# Editing a nanobody against 4a-hydroxytetrahydrobiopterin dehydratase

The target is 4a-hydroxytetrahydrobiopterin dehydratase from Paracoccaceae.

Target sequence: MTAVCLPCSEATPRLVPDDCRARMGGLHSDWVLDPAATCITRSFAFKGFAKPVQLANLCAWYAEKSGHHPDIAFGWGYARVTYTTHEIGGLSEVDFATAEGLDRLLA

Starting nanobody, numbered sequentially along the chain: QVQLQESGGGLVQAGGSLRLSCAASGNTSIIDTSGWYRQAPGKEREFVAGIKGGRTVYADSVKGRFTISRDNAKNTVYLQMNSLKPEDTAVYYCAAFSLQYVVIYWGQGTQVTVSS

Predicted complex (target, then binder):
């Protein structure tokens, strides 16, 4: 289940934008790559507040297990999960591997 | 909620320059990231340049020749294209991303044709 193993640093290789675009095909179709290839984000729609909270807790648990932490936002009716490699201001292998792992966990 | 309008495309000889503009209107306060993509006939749409805050990113094929910039007061993103090559011939699309809504807005595209 572990998708990634090593903490990111400023030396973590940044993926070029066209590689990021190509890797989107391996992710759930709801993931969105921003036009500058700095992050990938998936939004979830729910009824009420309980399921957004449950999703946020699952993502937090998965982040601790995988060692790579997203930004998580949630509120009434929604949750939003964003992966980026903050140390490089862009996307790395770990962002895609972790997003793929989250997709499998939620399947 | 956001409309993007490209302008500045046209026919130019190799070695020449063009400046593309992408004017945003509507709820422009939600735009976090902007970029330019292009699609040549028979090819997949490919990344050209992106801008988020003060950071810019370029495709290797355009580095040193193209410059992306933003005028926040005009809600307009520019692509300055210098030293143009026939390989740069494509429809150029402006893109904007809203993190709040997790959506990409696209312009209709502007044709750039570089003759040898």
């Amino acid at each position: 289940m572990t998708a990634v193993c090593l903490p990111c640093s400023e030396a973590t290789p940044r993926l070029v934008p066209d590689d990021c675009r190509a890797r989107m095909g391996g992710l759930h179709s709801d993931w969105v790559l921003d036009p500058a290839a700095t992050c990938i984000t998936r939004s979830f729609a729910f009824k009420g507040f309980a399921k957004p909270v449950q999703l946020a807790n699952l993502c937090a648990w998965y982040a601790e297990k995988s060692g790579h932490h997203p930004d998580i936002a949630f509120g009434w009716g929604y949750a939003r999960v964003t992966y980026t490699t903050h140390e490089i201001g862009g996307l790395s292998e770990v962002d895609f591997a972790t997003a793929e792992g989250l997709d499998r966990l939620l399947a | 909620q956001v409309q993007l309008q490209e302008s500045g495309g046209g026919l130019v000889q190799a070695g020449g320059s063009l400046r593309l503009s992408c004017a945003a209107s509507g709820n422009t306060s939600i735009i976090d990231t902007s970029g330019w993509y292009r699609q040549a006939p028979g090819k997949e749409r490919e990344f050209v340049a992106g801008i988020k805050g003060g950071r810019t990113v370029y495709a290797d094929s355009v580095k040193g020749r193209f410059t992306i910039s933003r005028d926040n007061a005009k809600n307009t993103v520019y692509l300055q294209m210098n030293s143009l090559k026939p390989e740069d011939t494509a429809v150029y699309y402006c893109a904007a991303f809203s993190l709040q809504y997790v959506v990409i807005y696209w312009g209709q595209g502007t044709q750039v044709t570089v003759s040898s």

All structures and effects on binding described here are computed predictions, not measurements.

## 1. Lys52 to Asn

With Lys52 to Asn applied in CDR2, predicted binding to the target is greatly reduced. The lysine rests against the target's Thr38 and hydrogen-bonds to it. The shorter amide may fit this spot poorly, but the mutant cannot be placed reliably on the target, so the cause is uncertain. The starting design is retained.

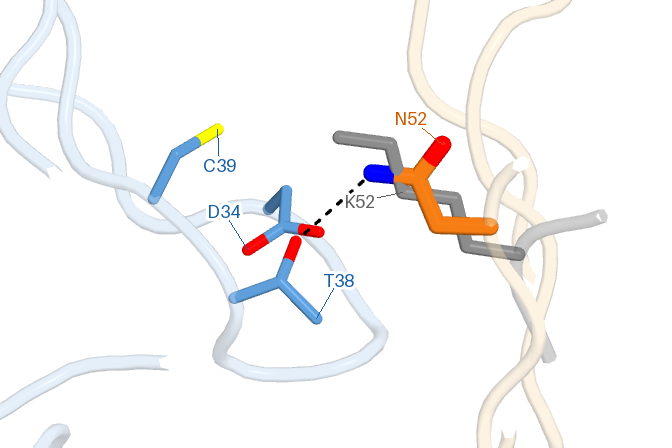
Lys52 to Asn, with the old side chain in gray, the new one in orange, and the target's Asp34, Thr38 and Cys39 in blue. Throughout, dashed lines are the polar contacts of just the one model drawn; the description keeps to bonds found in a majority of the models.

## 2. Phe97 to Pro and Ile104 to Pro

Carrying Phe97 to Pro and Ile104 to Pro in CDR3, the binder is expected to bind far less readily. Phe97 covers the target's Val32, Asp34 and Pro35, and Ile104 also meets Val32. No dependable complex emerges for the mutant, which is discarded. The prolines remove hydrophobic surface and constrain the backbone, and either edit could be responsible.

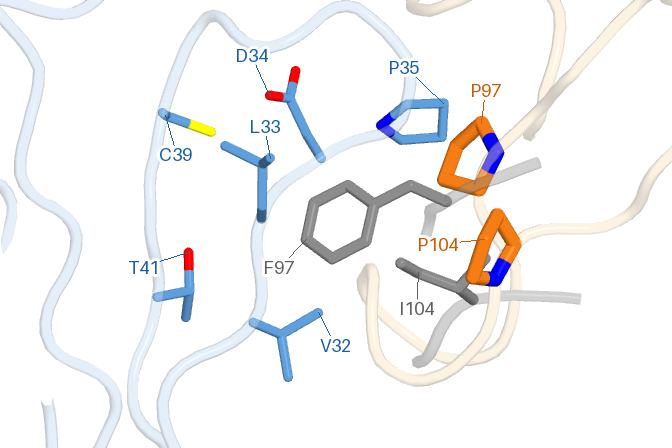
Phe97 to Pro and Ile104 to Pro beside the target's Val32, Asp34 and Pro35.

## 3. Ile51 to Thr

The affinity of the Ile51 to Thr mutant is estimated to be lower than that of the best design so far. This CDR2 isoleucine only grazes the target's Ala36, and the mutant's placement is uncertain, so contacts do not explain the loss. Ile51, which stays, may help support the binder's own loop.

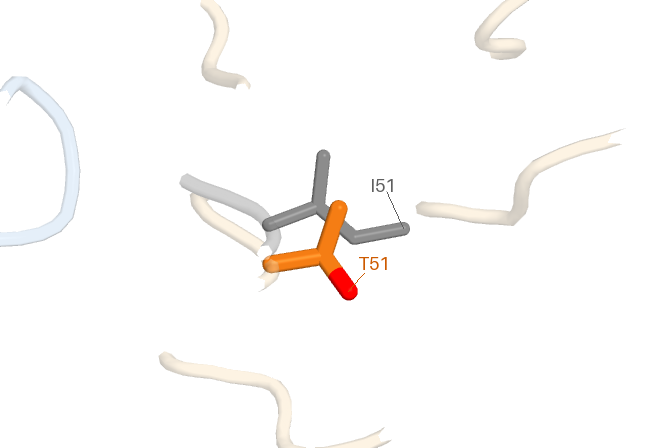
Ile51 to Thr, with no target residue near enough to be drawn.

## 4. Gly50 to Ser and Leu99 to Val

With Gly50 to Ser in CDR2 and Leu99 to Val in CDR3, modelled binding falls sharply. Gly50 brushes the target's Pro35 and Ala36, while Leu99 lies against the target's Thr41 and Arg80, its backbone hydrogen-bonding to the latter. The new contacts are unresolved. Serine may crowd the interface, or valine may reach less far than leucine; neither is kept.

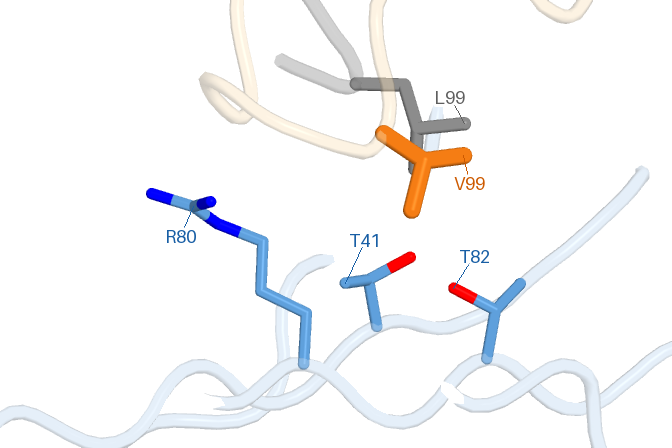
Leu99 to Val near the target's Thr41, Arg80 and Thr82.

## 5. Phe97 to Leu and Leu99 to Trp

Given Phe97 to Leu and Leu99 to Trp, the binder is predicted to engage the target much less readily. Leucine removes the ring that covers the target's Val32, Asp34 and Pro35, while tryptophan adds bulk where Leu99 meets the target's Thr41 and Arg80. Either could spoil the fit, though no trustworthy bound arrangement is available to show how. Both edits are dropped.

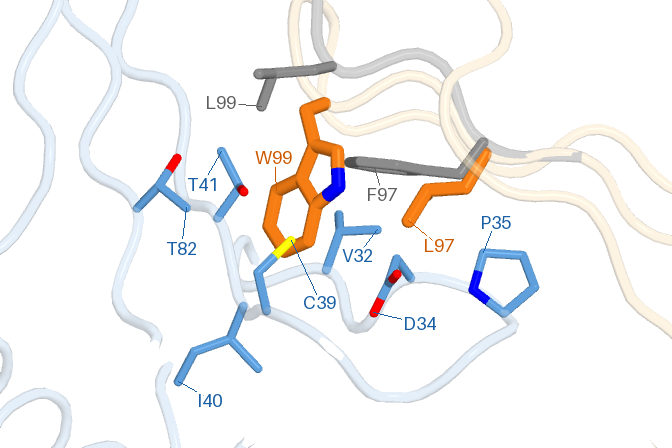
Phe97 to Leu and Leu99 to Trp, laid onto the earlier design's pose, with the target's Val32, Pro35 and Thr41.

## 6. Leu99 to Tyr

The Leu99 to Tyr mutant has an estimated affinity far below that of the best design so far. Tyrosine's contacts cannot be assigned with confidence. Because this edit stands alone, it suggests that the surface at the target's Thr41 and Arg80 suits an aliphatic side chain better than a longer, rigid phenol. Leucine remains.

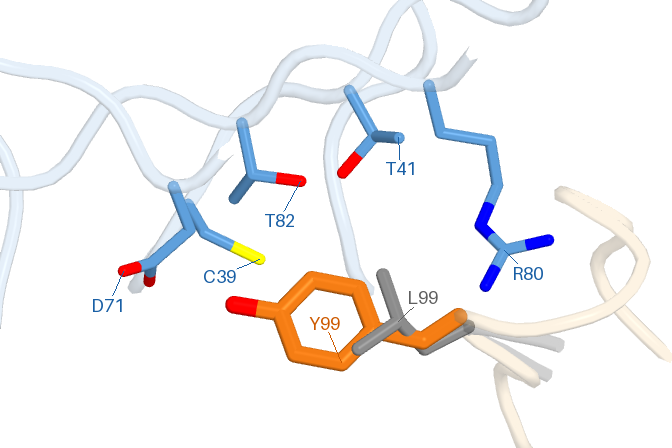
Leu99 to Tyr among the target's Thr41, Asp71, Arg80 and Thr82.

## 7. Phe97 to His

With Phe97 to His applied, binding is expected to be much weaker. Histidine keeps a ring but is smaller and more polar, so it probably covers the target's nonpolar Val32 and Pro35 less well than phenylalanine. The mutant has no well-defined position on the target to confirm this, and it is set aside.

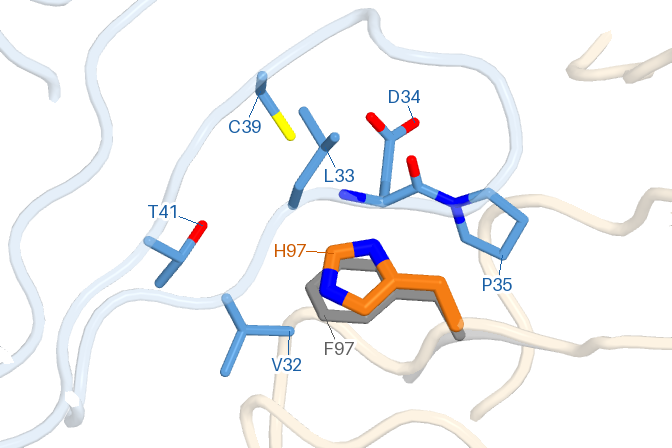
Phe97 to His, overlaid on the earlier design's pose, beside the target's Val32, Asp34 and Pro35.

## 8. Ile51 to Ala and Leu99 to Lys

Bearing Ile51 to Ala and Leu99 to Lys, the binder is computed to bind far less readily. Its bound geometry is unclear. Lysine could bring a positive charge close to the target's Arg80, where leucine sits uncharged, and alanine could leave CDR2 less well supported. The effects cannot be separated, and neither edit goes forward.

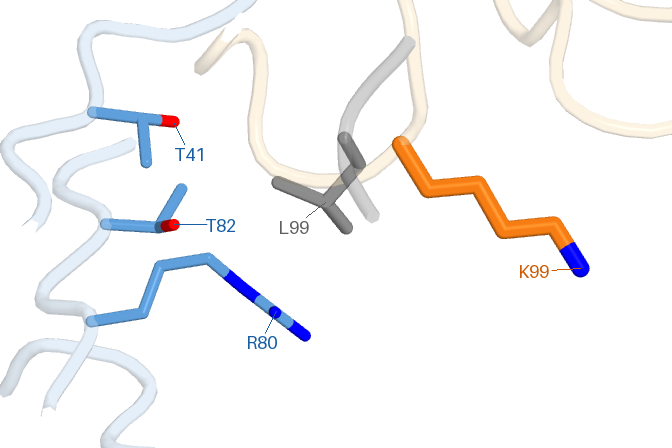
Leu99 to Lys, laid onto the earlier design's pose, with the target's Thr41, Arg80 and Thr82.

## 9. Thr33 to Ser and Ile104 to Thr

For the mutant combining Thr33 to Ser and Ile104 to Thr, estimated affinity is far lower than that of the best design so far. In CDR1, Thr33 hydrogen-bonds to the target's Asp34 and presses against that residue, Pro35 and Ala36; Ile104 meets the target's Val32. Both edits remove nonpolar surface, but the new contacts are uncertain and this mutant alone cannot apportion the loss. The pair is rejected.

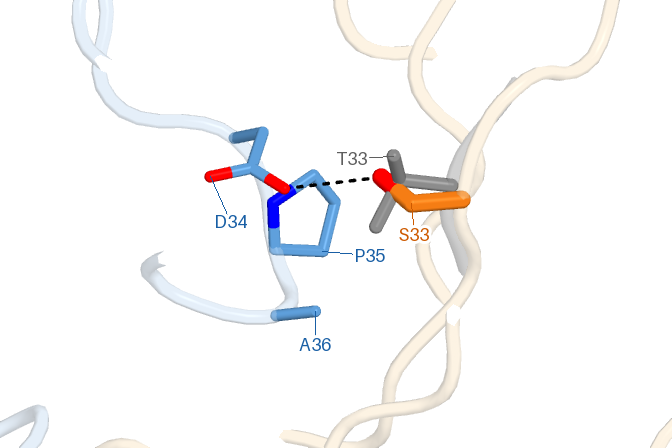
Thr33 to Ser beside the target's Asp34, Pro35 and Ala36.

## 10. Thr33 to Ser

With Thr33 to Ser applied alone, predicted binding is greatly enhanced, and this becomes the best design so far. Serine keeps the hydrogen bond to the target's Asp34 while giving up threonine's packing against the Asp34 to Ala36 loop. The hydroxyl thus appears to be the useful part, and threonine's methyl may crowd the loop. The comparison also points to Ile104 to Thr as the damaging edit in the preceding mutant.

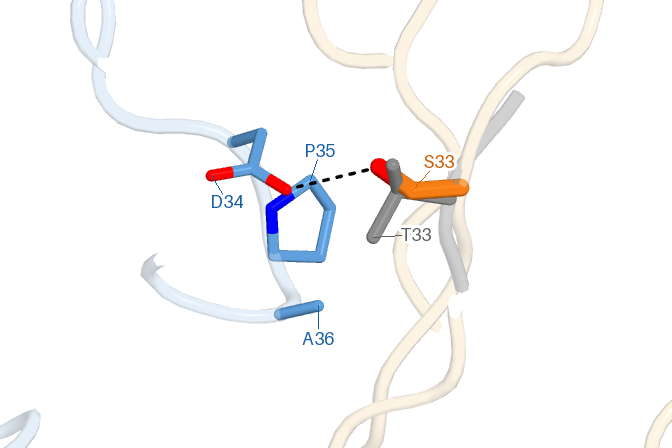
Thr33 to Ser with the target's Asp34, Pro35 and Ala36.

## 11. Ile104 to His

After Ile104 to His, the binder is expected to bind much less readily. Isoleucine makes a hydrophobic contact with the target's Val32, whereas no convincing placement is found for the histidine mutant. Together with the threonine result, this suggests that polar side chains are poor partners for that valine. Ile104 is retained.

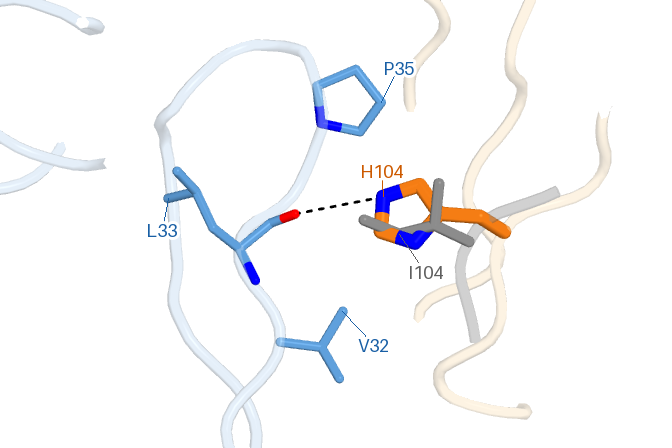
Ile104 to His near the target's Val32, Leu33 and Pro35.

## 12. Ser33 to Arg

The Ser33 to Arg mutant's affinity is estimated to be far below that of the best design so far. Arginine might seem a natural partner for the target's Asp34, to which serine hydrogen-bonds, yet no reliable complex results. A site that favors serine over threonine probably lacks room for so long a side chain, whatever its charge. Serine stays.

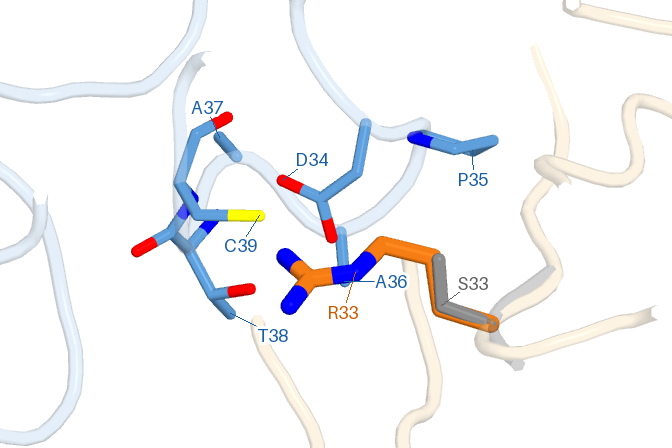
Ser33 to Arg, overlaid on the earlier design's pose, with the target's residues from Asp34 to Cys39.

## 13. Val57 to Ile

With Val57 to Ile applied in CDR2, modelled binding is enhanced, and the edit is carried forward. Valine touches the target's Pro17; isoleucine preserves that contact and also reaches the target's Arg14. The extra carbon plausibly helps by extending the packed surface without changing its chemistry.

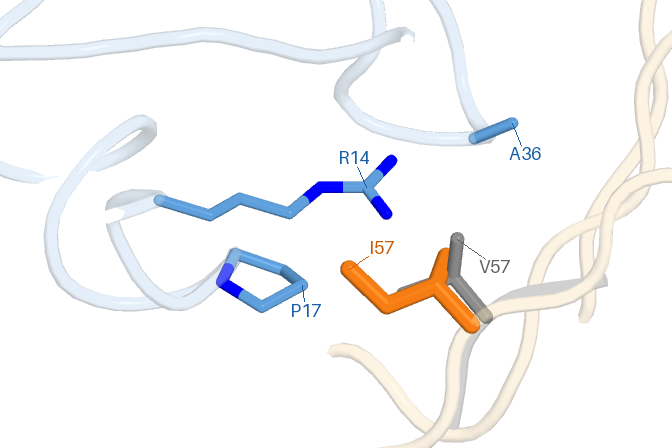
Val57 to Ile beside the target's Arg14, Pro17 and Ala36.

## 14. Ser34 to Thr and Lys52 to Ser

Carrying Ser34 to Thr in CDR1 and Lys52 to Ser in CDR2, the binder is predicted to bind more readily, and both edits are kept. The binder's Thr34, like the serine before it, only skims the target's Pro35 and Ala36. Ser52 still rests on the target's Thr38 but loses lysine's hydrogen bond to it.

That bond therefore seems dispensable, at least here, and its loss is a doubtful explanation for the asparagine result. The contacts do not account for the gain, and neither edit can be credited alone.

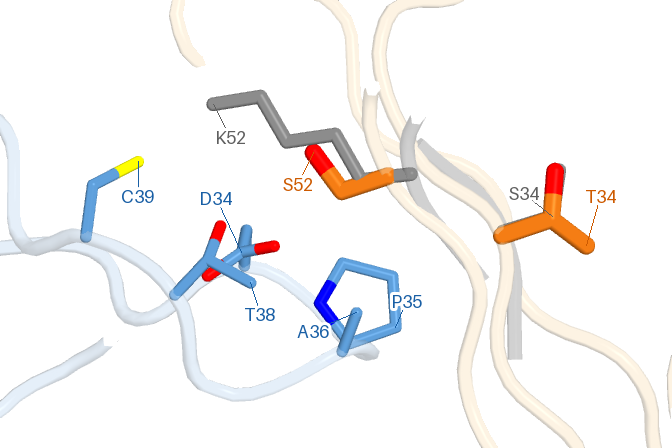
Ser34 to Thr and Lys52 to Ser with the target's Pro35, Ala36 and Thr38.

## 15. Phe97 to Tyr

The estimated affinity of the Phe97 to Tyr mutant is lower than that of the best design so far. Tyrosine keeps phenylalanine's contacts with the target's Val32, Asp34 and Pro35 and adds a hydrogen bond to the target's Thr41. That bond may not repay the cost of taking the hydroxyl out of water, consistent with a preference for a nonpolar ring. Phenylalanine is retained.

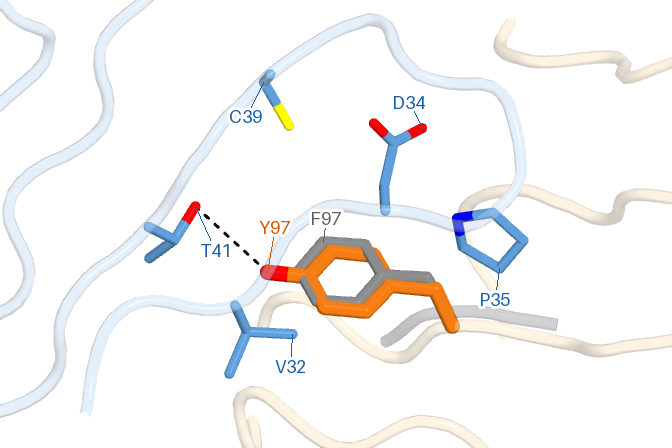
Phe97 to Tyr among the target's Val32, Asp34, Pro35 and Thr41.

## 16. Val103 to Lys

With Val103 to Lys applied in CDR3, predicted binding is roughly maintained. Neither side chain makes a lasting contact with the target, which probably explains why a new charge matters so little. The edit is not adopted.

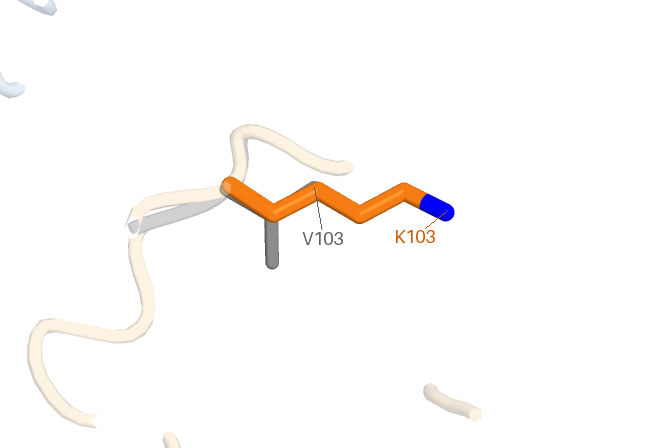
Val103 to Lys, with no target residue close enough to be shown.

## The resulting design and what the target favors

The best design overall carries Thr33 to Ser, Ser34 to Thr, Lys52 to Ser and Val57 to Ile. It is predicted to bind far better than the starting nanobody, and its interface is modelled with confidence.

Final sequence: QVQLQESGGGLVQAGGSLRLSCAASGNTSIIDSTGWYRQAPGKEREFVAGISGGRTIYADSVKGRFTISRDNAKNTVYLQMNSLKPEDTAVYYCAAFSLQYVVIYWGQGTQVTVSS

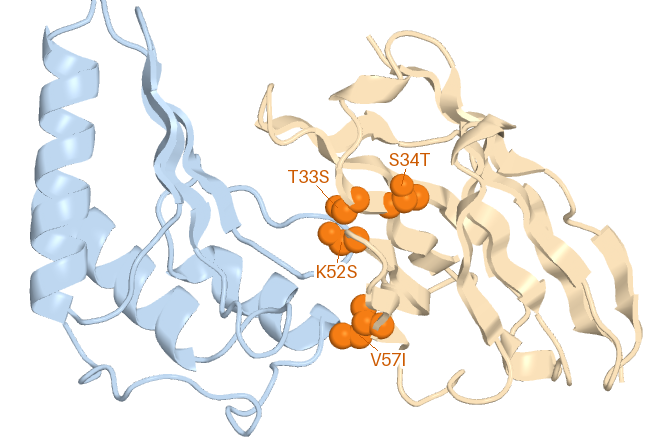
The whole final complex, with the target in pale blue, the binder in pale orange and the side chains that differ from the start as orange spheres.

The predictions favor a binder that fits closely around the target's loop from Val32 to Thr38. Its Val32 and Pro35 call for hydrophobic cover, best supplied among the residues tried by the binder's nonpolar aromatic Phe97 and aliphatic Ile104. The target's Asp34 favors a small hydrogen-bonding partner, serine, at binder position 33. Serine also serves at binder position 52, against the target's Thr38, at least when paired with threonine at binder position 34.

On the target's strands, the predictions favor leucine at binder position 99 against Thr41. The binder's Val102 packs alongside, and the backbones of its Leu99 and Gln100 hydrogen-bond to the target's Arg80. Elsewhere, isoleucine at binder position 57 spans the target's Arg14 and Pro17. The framework also takes part, with Tyr37 on the target's Arg21 and Pro35, Phe47 on its Pro17 and Ala36, and the Arg45 backbone bonded to its Arg21, although no edit tests these contacts.

The predictions argue against polar side chains at binder positions 97 and 104, bulk at 33, tyrosine at 99, asparagine at 52 and replacement of Ile51, and the pair of CDR3 prolines also fares poorly. They favor leaving the hydrophobic contacts of CDR3 intact while adjusting side-chain size in CDR1 and CDR2.